# Reshaping a minibinder against an EVE domain

Our target was an EVE domain-containing protein from unclassified Theionarchaea: MTHWLSITNRENWKVVQQQKIWGVAERHKNTINKVAPGDQLLFYLIGELIDGQQLESAIGGQAEVASDVFRDTRKIFGSGSVKKKTETFPLRIKLSNVRLFTKEIPFKLLIADLEFIKNKRKWSGHIQGKAMRMISEKDFKRITRSAE

We began with this 65-residue minibinder: QSLEEIFDEIALEFAGVSGLSREELRYGFRENLADDYDINPDRMSEGEFDRYFDAFLARLDRYRQ

Predicted structure:
Amino acid sequence: MTHWLSITNRENWKVVQQQKIWGVAERHKNTINKVAPGDQLLFYLIGELIDGQQLESAIGGQAEVASDVFRDTRKIFGSGSVKKKTETFPLRIKLSNVRLFTKEIPFKLLIADLEFIKNKRKWSGHIQGKAMRMISEKDFKRITRSAE
Amino acid sequence: QSLEEIFDEIALEFAGVSGLSREELRYGFRENLADDYDINPDRMSEGEFDRYFDAFLARLDRYRQ
Repeated sequence: MTHWLSITNRENWKVVQQQKIWGVAERHKNTINKVAPGDQLLFYLIGELIDGQQLESAIGGQAEVASDVFRDTRKIFGSGSVKKKTETFPLRIKLSNVRLFTKEIPFKLLIADLEFIKNKRKWSGHIQGKAMRMISEKDFKRITRSAE
Repeated sequence: QSLEEIFDEIALEFAGVSGLSREELRYGFRENLADDYDINPDRMSEGEFDRYFDAFLARLDRYRQ
């Protein structure tokens, strides 16, 4: 069982909750092909400016992987800040046990404790450009304990 | 897949985001090469990686215009 951080925006986090599907762009095929049923996901929500309010990066919830990777080009996700408006995030996995945390966990509260964040001052370099990244069981548990 | 195509794909992803320092870009580029393209920067010289990073930055600058 492997633990993952899935990186998305709040619009697409709502799609994940509604559809019980996670999806990534084609360039992330090598990463998502390592995902297997029974793996655990945490959803990292990027910082966004919405209606004039700055929302800080946070962990919004978790899910379990319920399928192997499949391809689906139907547009269910918004493109976000990606300049490729035709992006469909076609590499997909089905999810079970999708849980929305009662309160988002501000990511800045976690940074000091997370093993995968090696540069604490410039931590965003560990996130940018990724749709998913593997994390340790220790980091997973550290995050989920903050949601309890 | 060619190096040029790889650098374009990464640059297009980073072009939609502002406020990253050069060090954040360098670290993020390094991790994206390893994770998504199986190009391990730990197996190349610092000089070779710097040439890759410079090529990536040039493409990023074009996409941000």

Every effect on binding described here came from computed structures, with neither poses nor outcomes measured in a laboratory.

The site on the target was rich in basic and polar side chains. It brought together a stretch from R27 to K34, a loop carrying V82, K83 and K84, and a segment running from N119 through a short helix and a loop to R133. The starting binder could not be placed reliably on the target. Each mutant was made from the best design so far, which we will call the working design.

## E13→F

We started in the binder's first helix with E13→F, whose predicted affinity came out behind that of the working design. An acidic side chain had become a large aromatic one, but neither version settled into a dependable pose, so no contacts could explain the difference. E13 stayed.

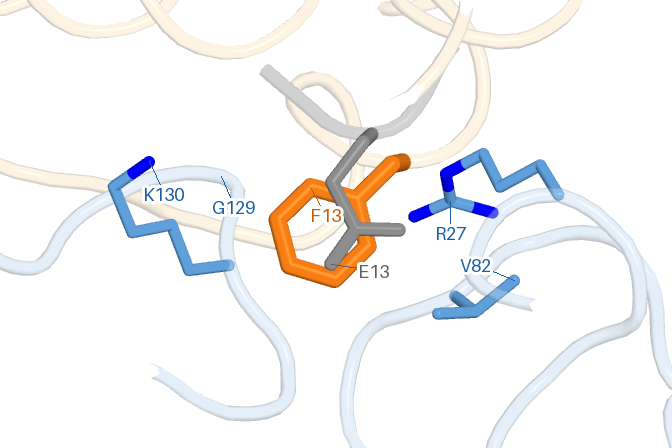
E13→F, with the old side chain in gray, the new one in orange, and target residues R27, V82, G129 and K130 in blue. Here and below, any dashes link polar atoms that lie close in one sampled model; the text goes by what most predictions agree on, which may be fewer bonds.

## D36→P

With D36→P, in the loop after the binder's second helix, expected affinity rose far above that of the working design. The complex now had a credible pose, with the proline resting against the target's R27 and H28. Proline restricts the backbone and offers a small nonpolar ring, so it may have held the loop in a shape that suited this edge of the site. This mutant became the working design.

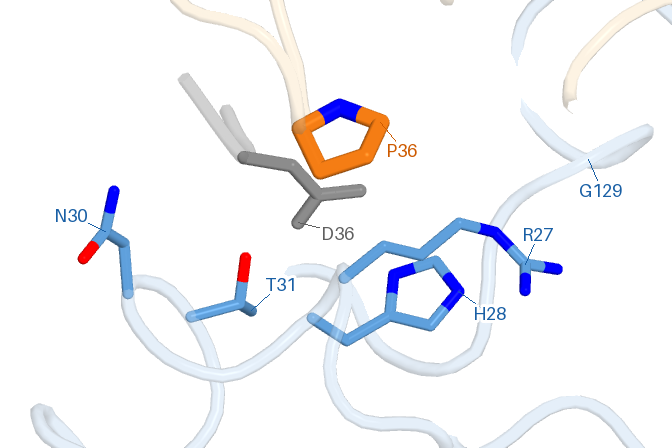
D36→P beside target residues R27, H28, N30, T31 and G129.

## L20→I

Against the working design, L20→I lost on predicted affinity. In the loop between the binder's first two helices, leucine had just grazed the target's S124, while isoleucine kept no lasting contact. Branching closer to the backbone may have suited the loop poorly, though so faint a contact explained little. We kept L20.

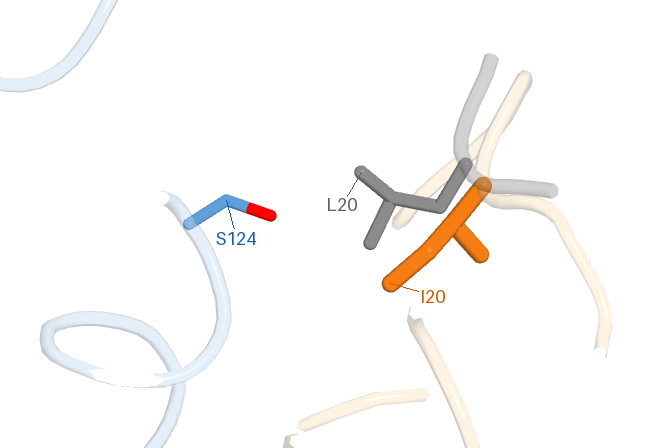
L20→I near the target's S124.

## N32→S

The modelled effect of N32→S, in the second helix, was weaker binding. Asparagine had hydrogen-bonded to the backbone of target Q128 and lain against G129, whereas the shorter serine only brushed them. Elsewhere, binder E13 and Y27 lost hydrogen bonds to target Q128 and H126. New contacts from binder F14, V17 and S18 to target G129, I46 and G47, respectively, apparently did not compensate, and N32 stayed.

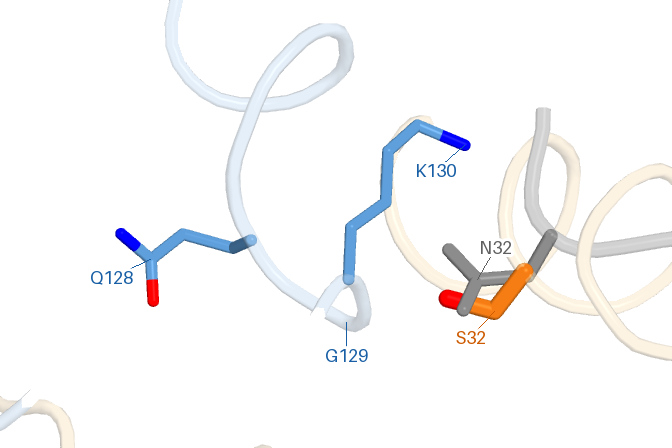
N32→S with target residues Q128, G129 and K130.

## L12→E

The computed affinity of L12→E, in the first helix, came out behind that of the working design. Leucine had leaned on the target's K83, and glutamate lay against K84 instead. An acid beside lysines looks attractive on paper, but no salt bridge appeared, so the mutant may have given up nonpolar contact for little return. We set it aside.

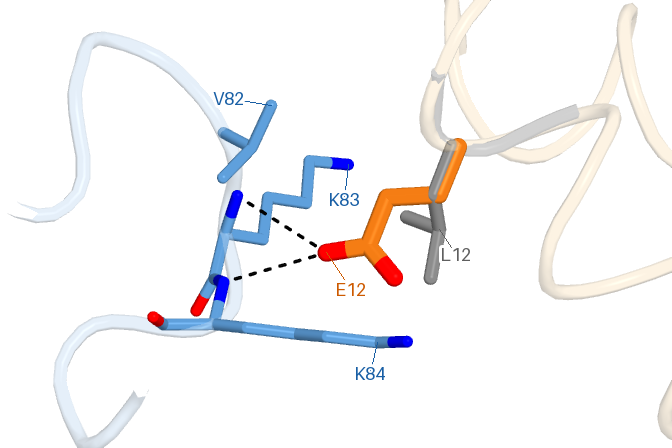
L12→E beside the target loop of V82, K83 and K84.

## G16→E

With G16→E, also in the first helix, predicted affinity sank below that of the working design. Glycine had made no stable contact, while glutamate reached the target's S81 and hydrogen-bonded to it. Meanwhile, binder D38 lost its hydrogen bond to target N30, so the local gain may have come at a cost elsewhere. G16 remained.

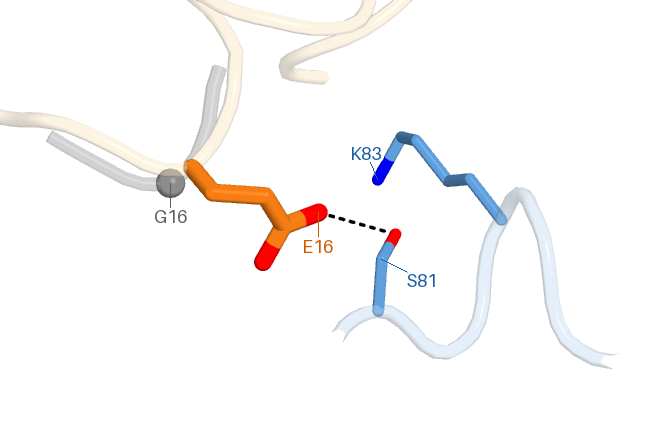
G16→E near target residues S81 and K83.

## L12→E/Y27→I

Against the working design, the double mutant L12→E/Y27→I won on predicted affinity. Binder E12 only skimmed target K84, in place of leucine's contact with K83. In the second helix, isoleucine kept tyrosine's contacts with target N119, G125 and H126, but gave up K122 and the hydrogen bond to H126.

The surroundings adjusted too. Binder F14 and L20 settled against target G129 and Q128, and binder E23 hydrogen-bonded to target N119. Binder E13 lost its backbone bond to target Q128, and binder E31 left target G125.

Because L12→E alone had done worse on the same background, the benefit appeared to come from Y27→I, perhaps because a smaller side chain let its neighbours approach. Both substitutions were carried forward.

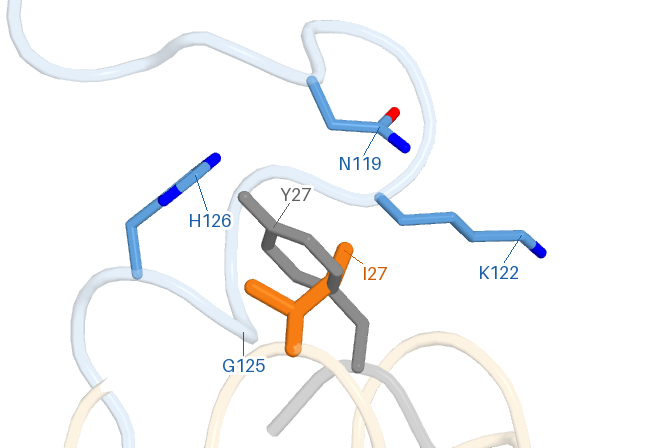
Y27→I among target residues N119, K122, G125 and H126.

## E31→D

The effect of E31→D, in the second helix, was a large drop in predicted binding. Aspartate preserved the hydrogen bond to target H126, the salt bridge with R133 and the bond from its own backbone to K130. It no longer nestled against H126, however. Glutamate's extra methylene may have allowed a better fit, though the contact change looked small for such a penalty. We kept E31.

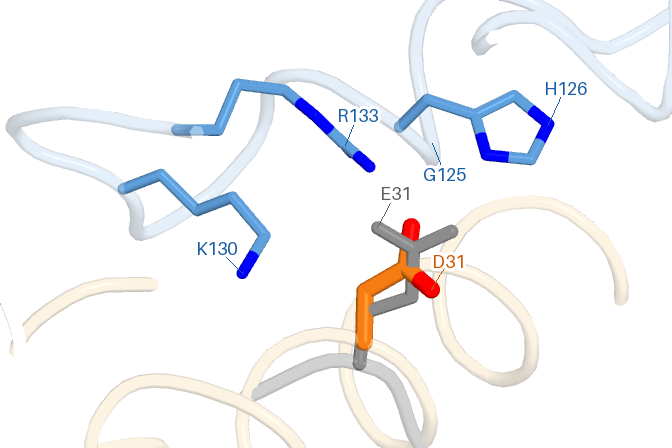
E31→D with target residues G125, H126, K130 and R133.

## E13→P

Set against the working design, E13→P came out far behind in modelled affinity. Glutamate had lain against the target's R27 and G129, while proline made only glancing contact with them and with Q128. Proline also lacks the amide hydrogen that a helix uses for its internal bonding, so it may have distorted the first helix. E13 stayed.

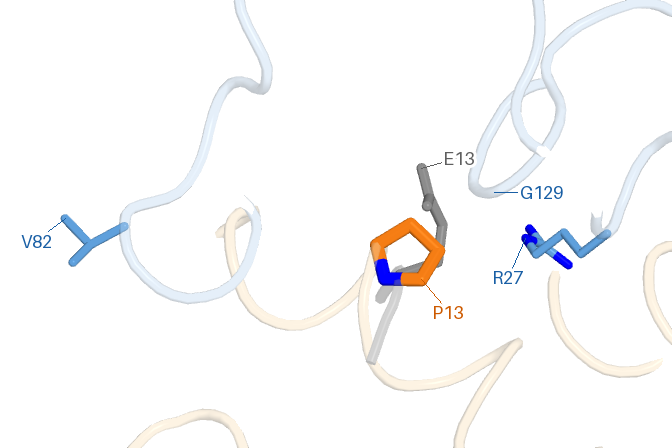
E13→P near target residues R27, V82 and G129.

## S21→N

The expected affinity of S21→N, in the loop leading into the second helix, fell below that of the working design. Serine and asparagine both made only fleeting contact with the target's K122, so the interface offered no clear explanation. S21 was retained.

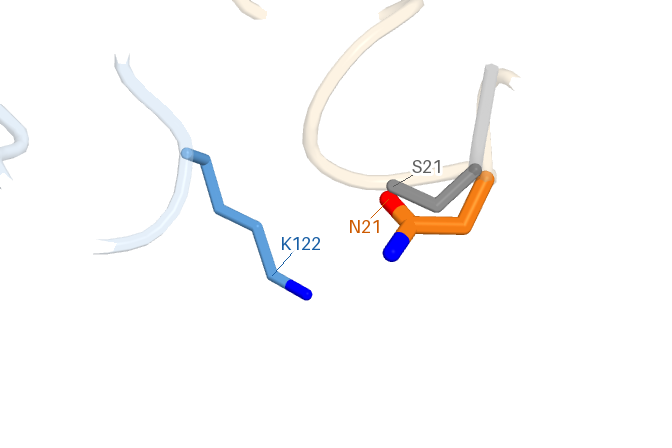
S21→N beside the target's K122.

## V17→N

The V17→N mutant beat the working design on predicted affinity. Just past the first helix, valine had rested against the target's Q128, and asparagine now hydrogen-bonded to it. An amide plausibly suited this polar partner better than a hydrocarbon did. Farther away, binder D35 gained a salt bridge with target K34, while binder E31 lost its packing against target K130. N17 joined the working design.

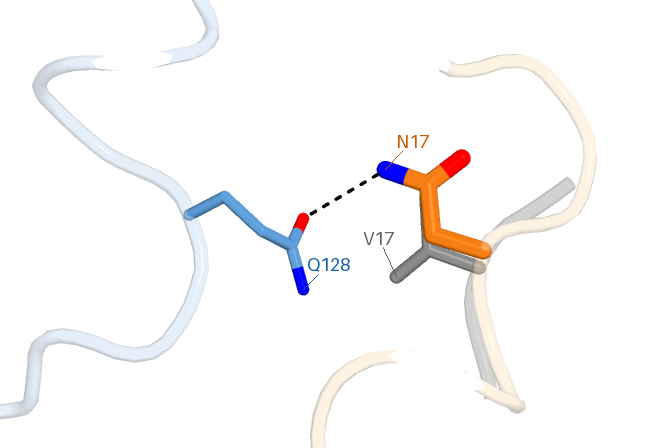
V17→N beside the target's Q128.

## L20→I/E31→D

Together, L20→I/E31→D sharply reduced modelled binding. At binder position 20, isoleucine sat against target Q128 as leucine had. At position 31, aspartate again kept the polar links to target H126, K130 and R133 but lost the close fit against H126. Each substitution had been unfavorable alone in an earlier design, and this pair could not tell us how they shared the cost. Neither was kept.

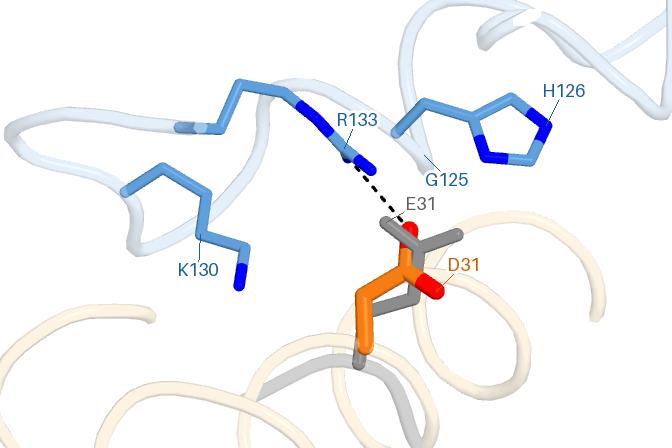
E31→D in the double mutant, with target residues G125, H126, K130 and R133.

## G16→E/D35→Y

The predicted affinity of G16→E/D35→Y came out far behind that of the working design. Binder E16 hydrogen-bonded to target S81, which glycine had not reached. In the loop after the second helix, D35 had hydrogen-bonded to target T31 and K130 and paired with the charge of K34. Tyrosine bonded to T31 through its backbone and lay across target K130, R133 and M134, hydrogen-bonding to R133 and the M134 backbone.

Binder E13, E31 and D38 gained salt bridges with target K84, K130 and K34. However, binder E31 lost its backbone bond to K130, and P36 came away from target H28. The new contacts may have come at the price of a well-seated loop, although this mutant alone could not separate the substitutions. Both were dropped.

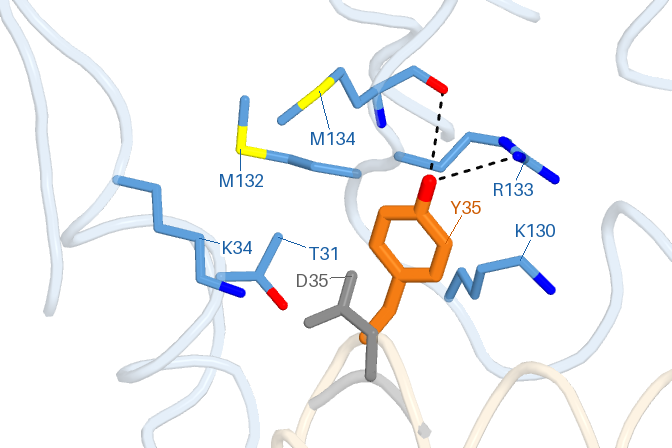
D35→Y among target residues T31, K34, K130, M132, R133 and M134.

## E23→D

With E23→D, early in the second helix, expected affinity stayed about level with the working design. The shorter acid still lay against the target's K122 but no longer hydrogen-bonded to N119, suggesting that this bond contributed little. The working design kept E23.

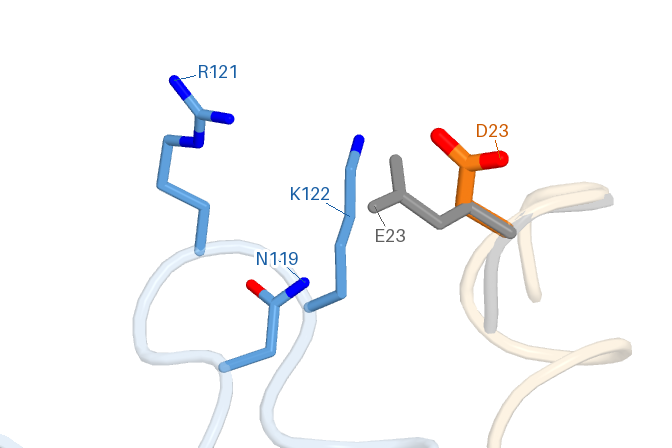
E23→D near target residues N119, R121 and K122.

## N32→S

Against the updated working design, N32→S lost heavily on predicted affinity. By now, asparagine was hydrogen-bonding to the target's R27 as well as the Q128 backbone, while resting on G129. Serine only brushed Q128, G129 and K130, and binder E24 lost its hydrogen bond to target S124. Serine again seemed too short, and the larger penalty may have reflected asparagine's wider role here. N32 stayed.

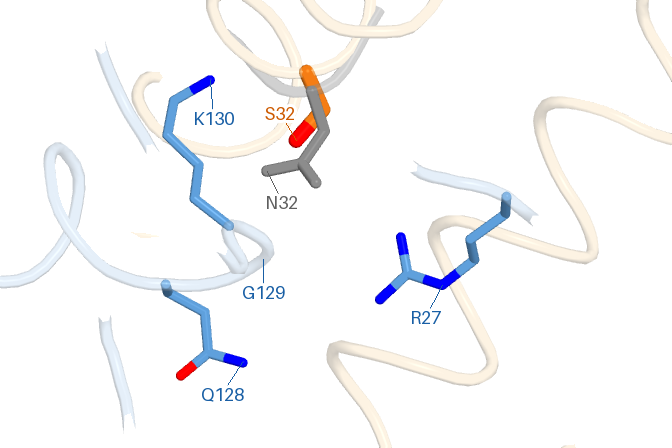
N32→S with target residues R27, Q128, G129 and K130.

## N32→S/D35→Y

The combined effect of N32→S/D35→Y was far weaker computed binding. Binder N32 had engaged target R27, Q128 and G129, and binder D35 had engaged T31, K34 and K130. With both replaced, the binder could no longer be positioned with any certainty. Each original residue spanned the same two stretches of the target, so losing both plausibly removed an anchor. We discarded the mutant.

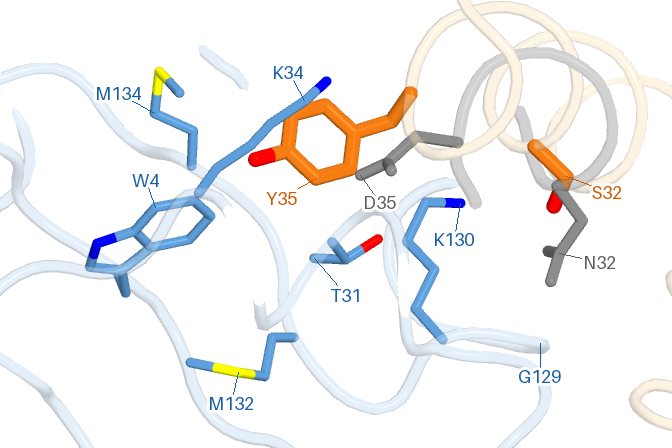
N32→S/D35→Y with target residues including T31, K34, G129, K130 and M134.

## G16→E

Set against the current working design, G16→E came out about even in predicted affinity. Where glycine had offered no lasting contact, glutamate again hydrogen-bonded to target S81, and binder E12 settled against target K84. This time binder D38 kept its bond to target N30, perhaps explaining why the earlier penalty did not recur. The tie also pointed to D35→Y as the main liability in G16→E/D35→Y. G16 remained.

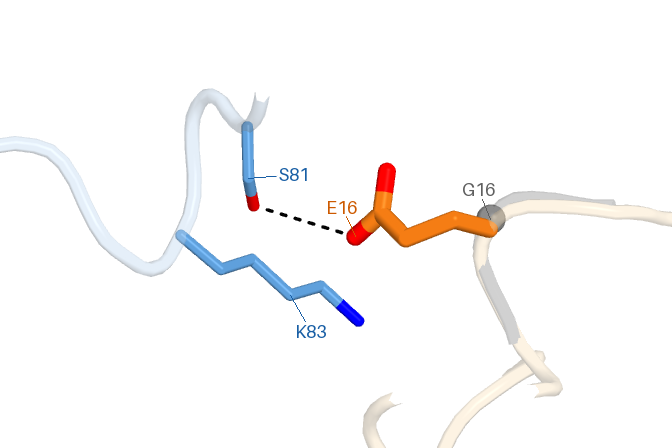
G16→E beside target residues S81 and K83.

## The design carrying L12→E/V17→N/Y27→I/D36→P

The best design overall had this sequence: QSLEEIFDEIAEEFAGNSGLSREELRIGFRENLADPYDINPDRMSEGEFDRYFDAFLARLDRYRQ

It was predicted to bind far better than the starting design, and its interface was modelled with confidence.

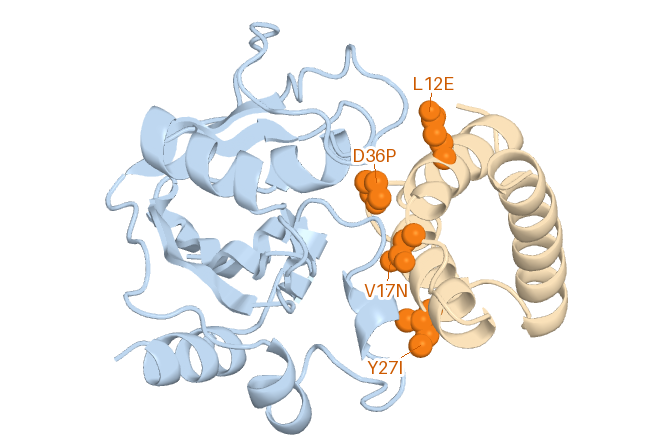
The whole complex, with the target in pale blue, the binder in pale orange and the side chains of L12→E/V17→N/Y27→I/D36→P as orange spheres.

So what did this target want from a binder? The predictions favored a polar core on the second helix and the following loop, with side chains of the right reach. Glutamate at binder position 31 met target H126 and R133, asparagine at 32 linked R27 to the Q128 backbone, and aspartate at 35 engaged T31 and K34. Proline at 36, against target R27 and H28, was the substitution that first gave a credible pose.

Around that core, the predictions favored isoleucine over tyrosine at binder position 27, against target G125 and H126, and an amide at 17 to bond with target Q128. They also preferred to keep the binder's E13, L20 and S21. Position 23 tolerated a shorter acid, while E12 was carried along with no evidence of a benefit of its own.

The changes to avoid were shorter side chains at 31 or 32, tyrosine at 35, and proline or phenylalanine at 13. Adding an acid at 12 or 16 did not by itself improve predicted binding, despite the target's nearby lysines. Even on this basic surface, charge appeared to help only when the side chain also fitted.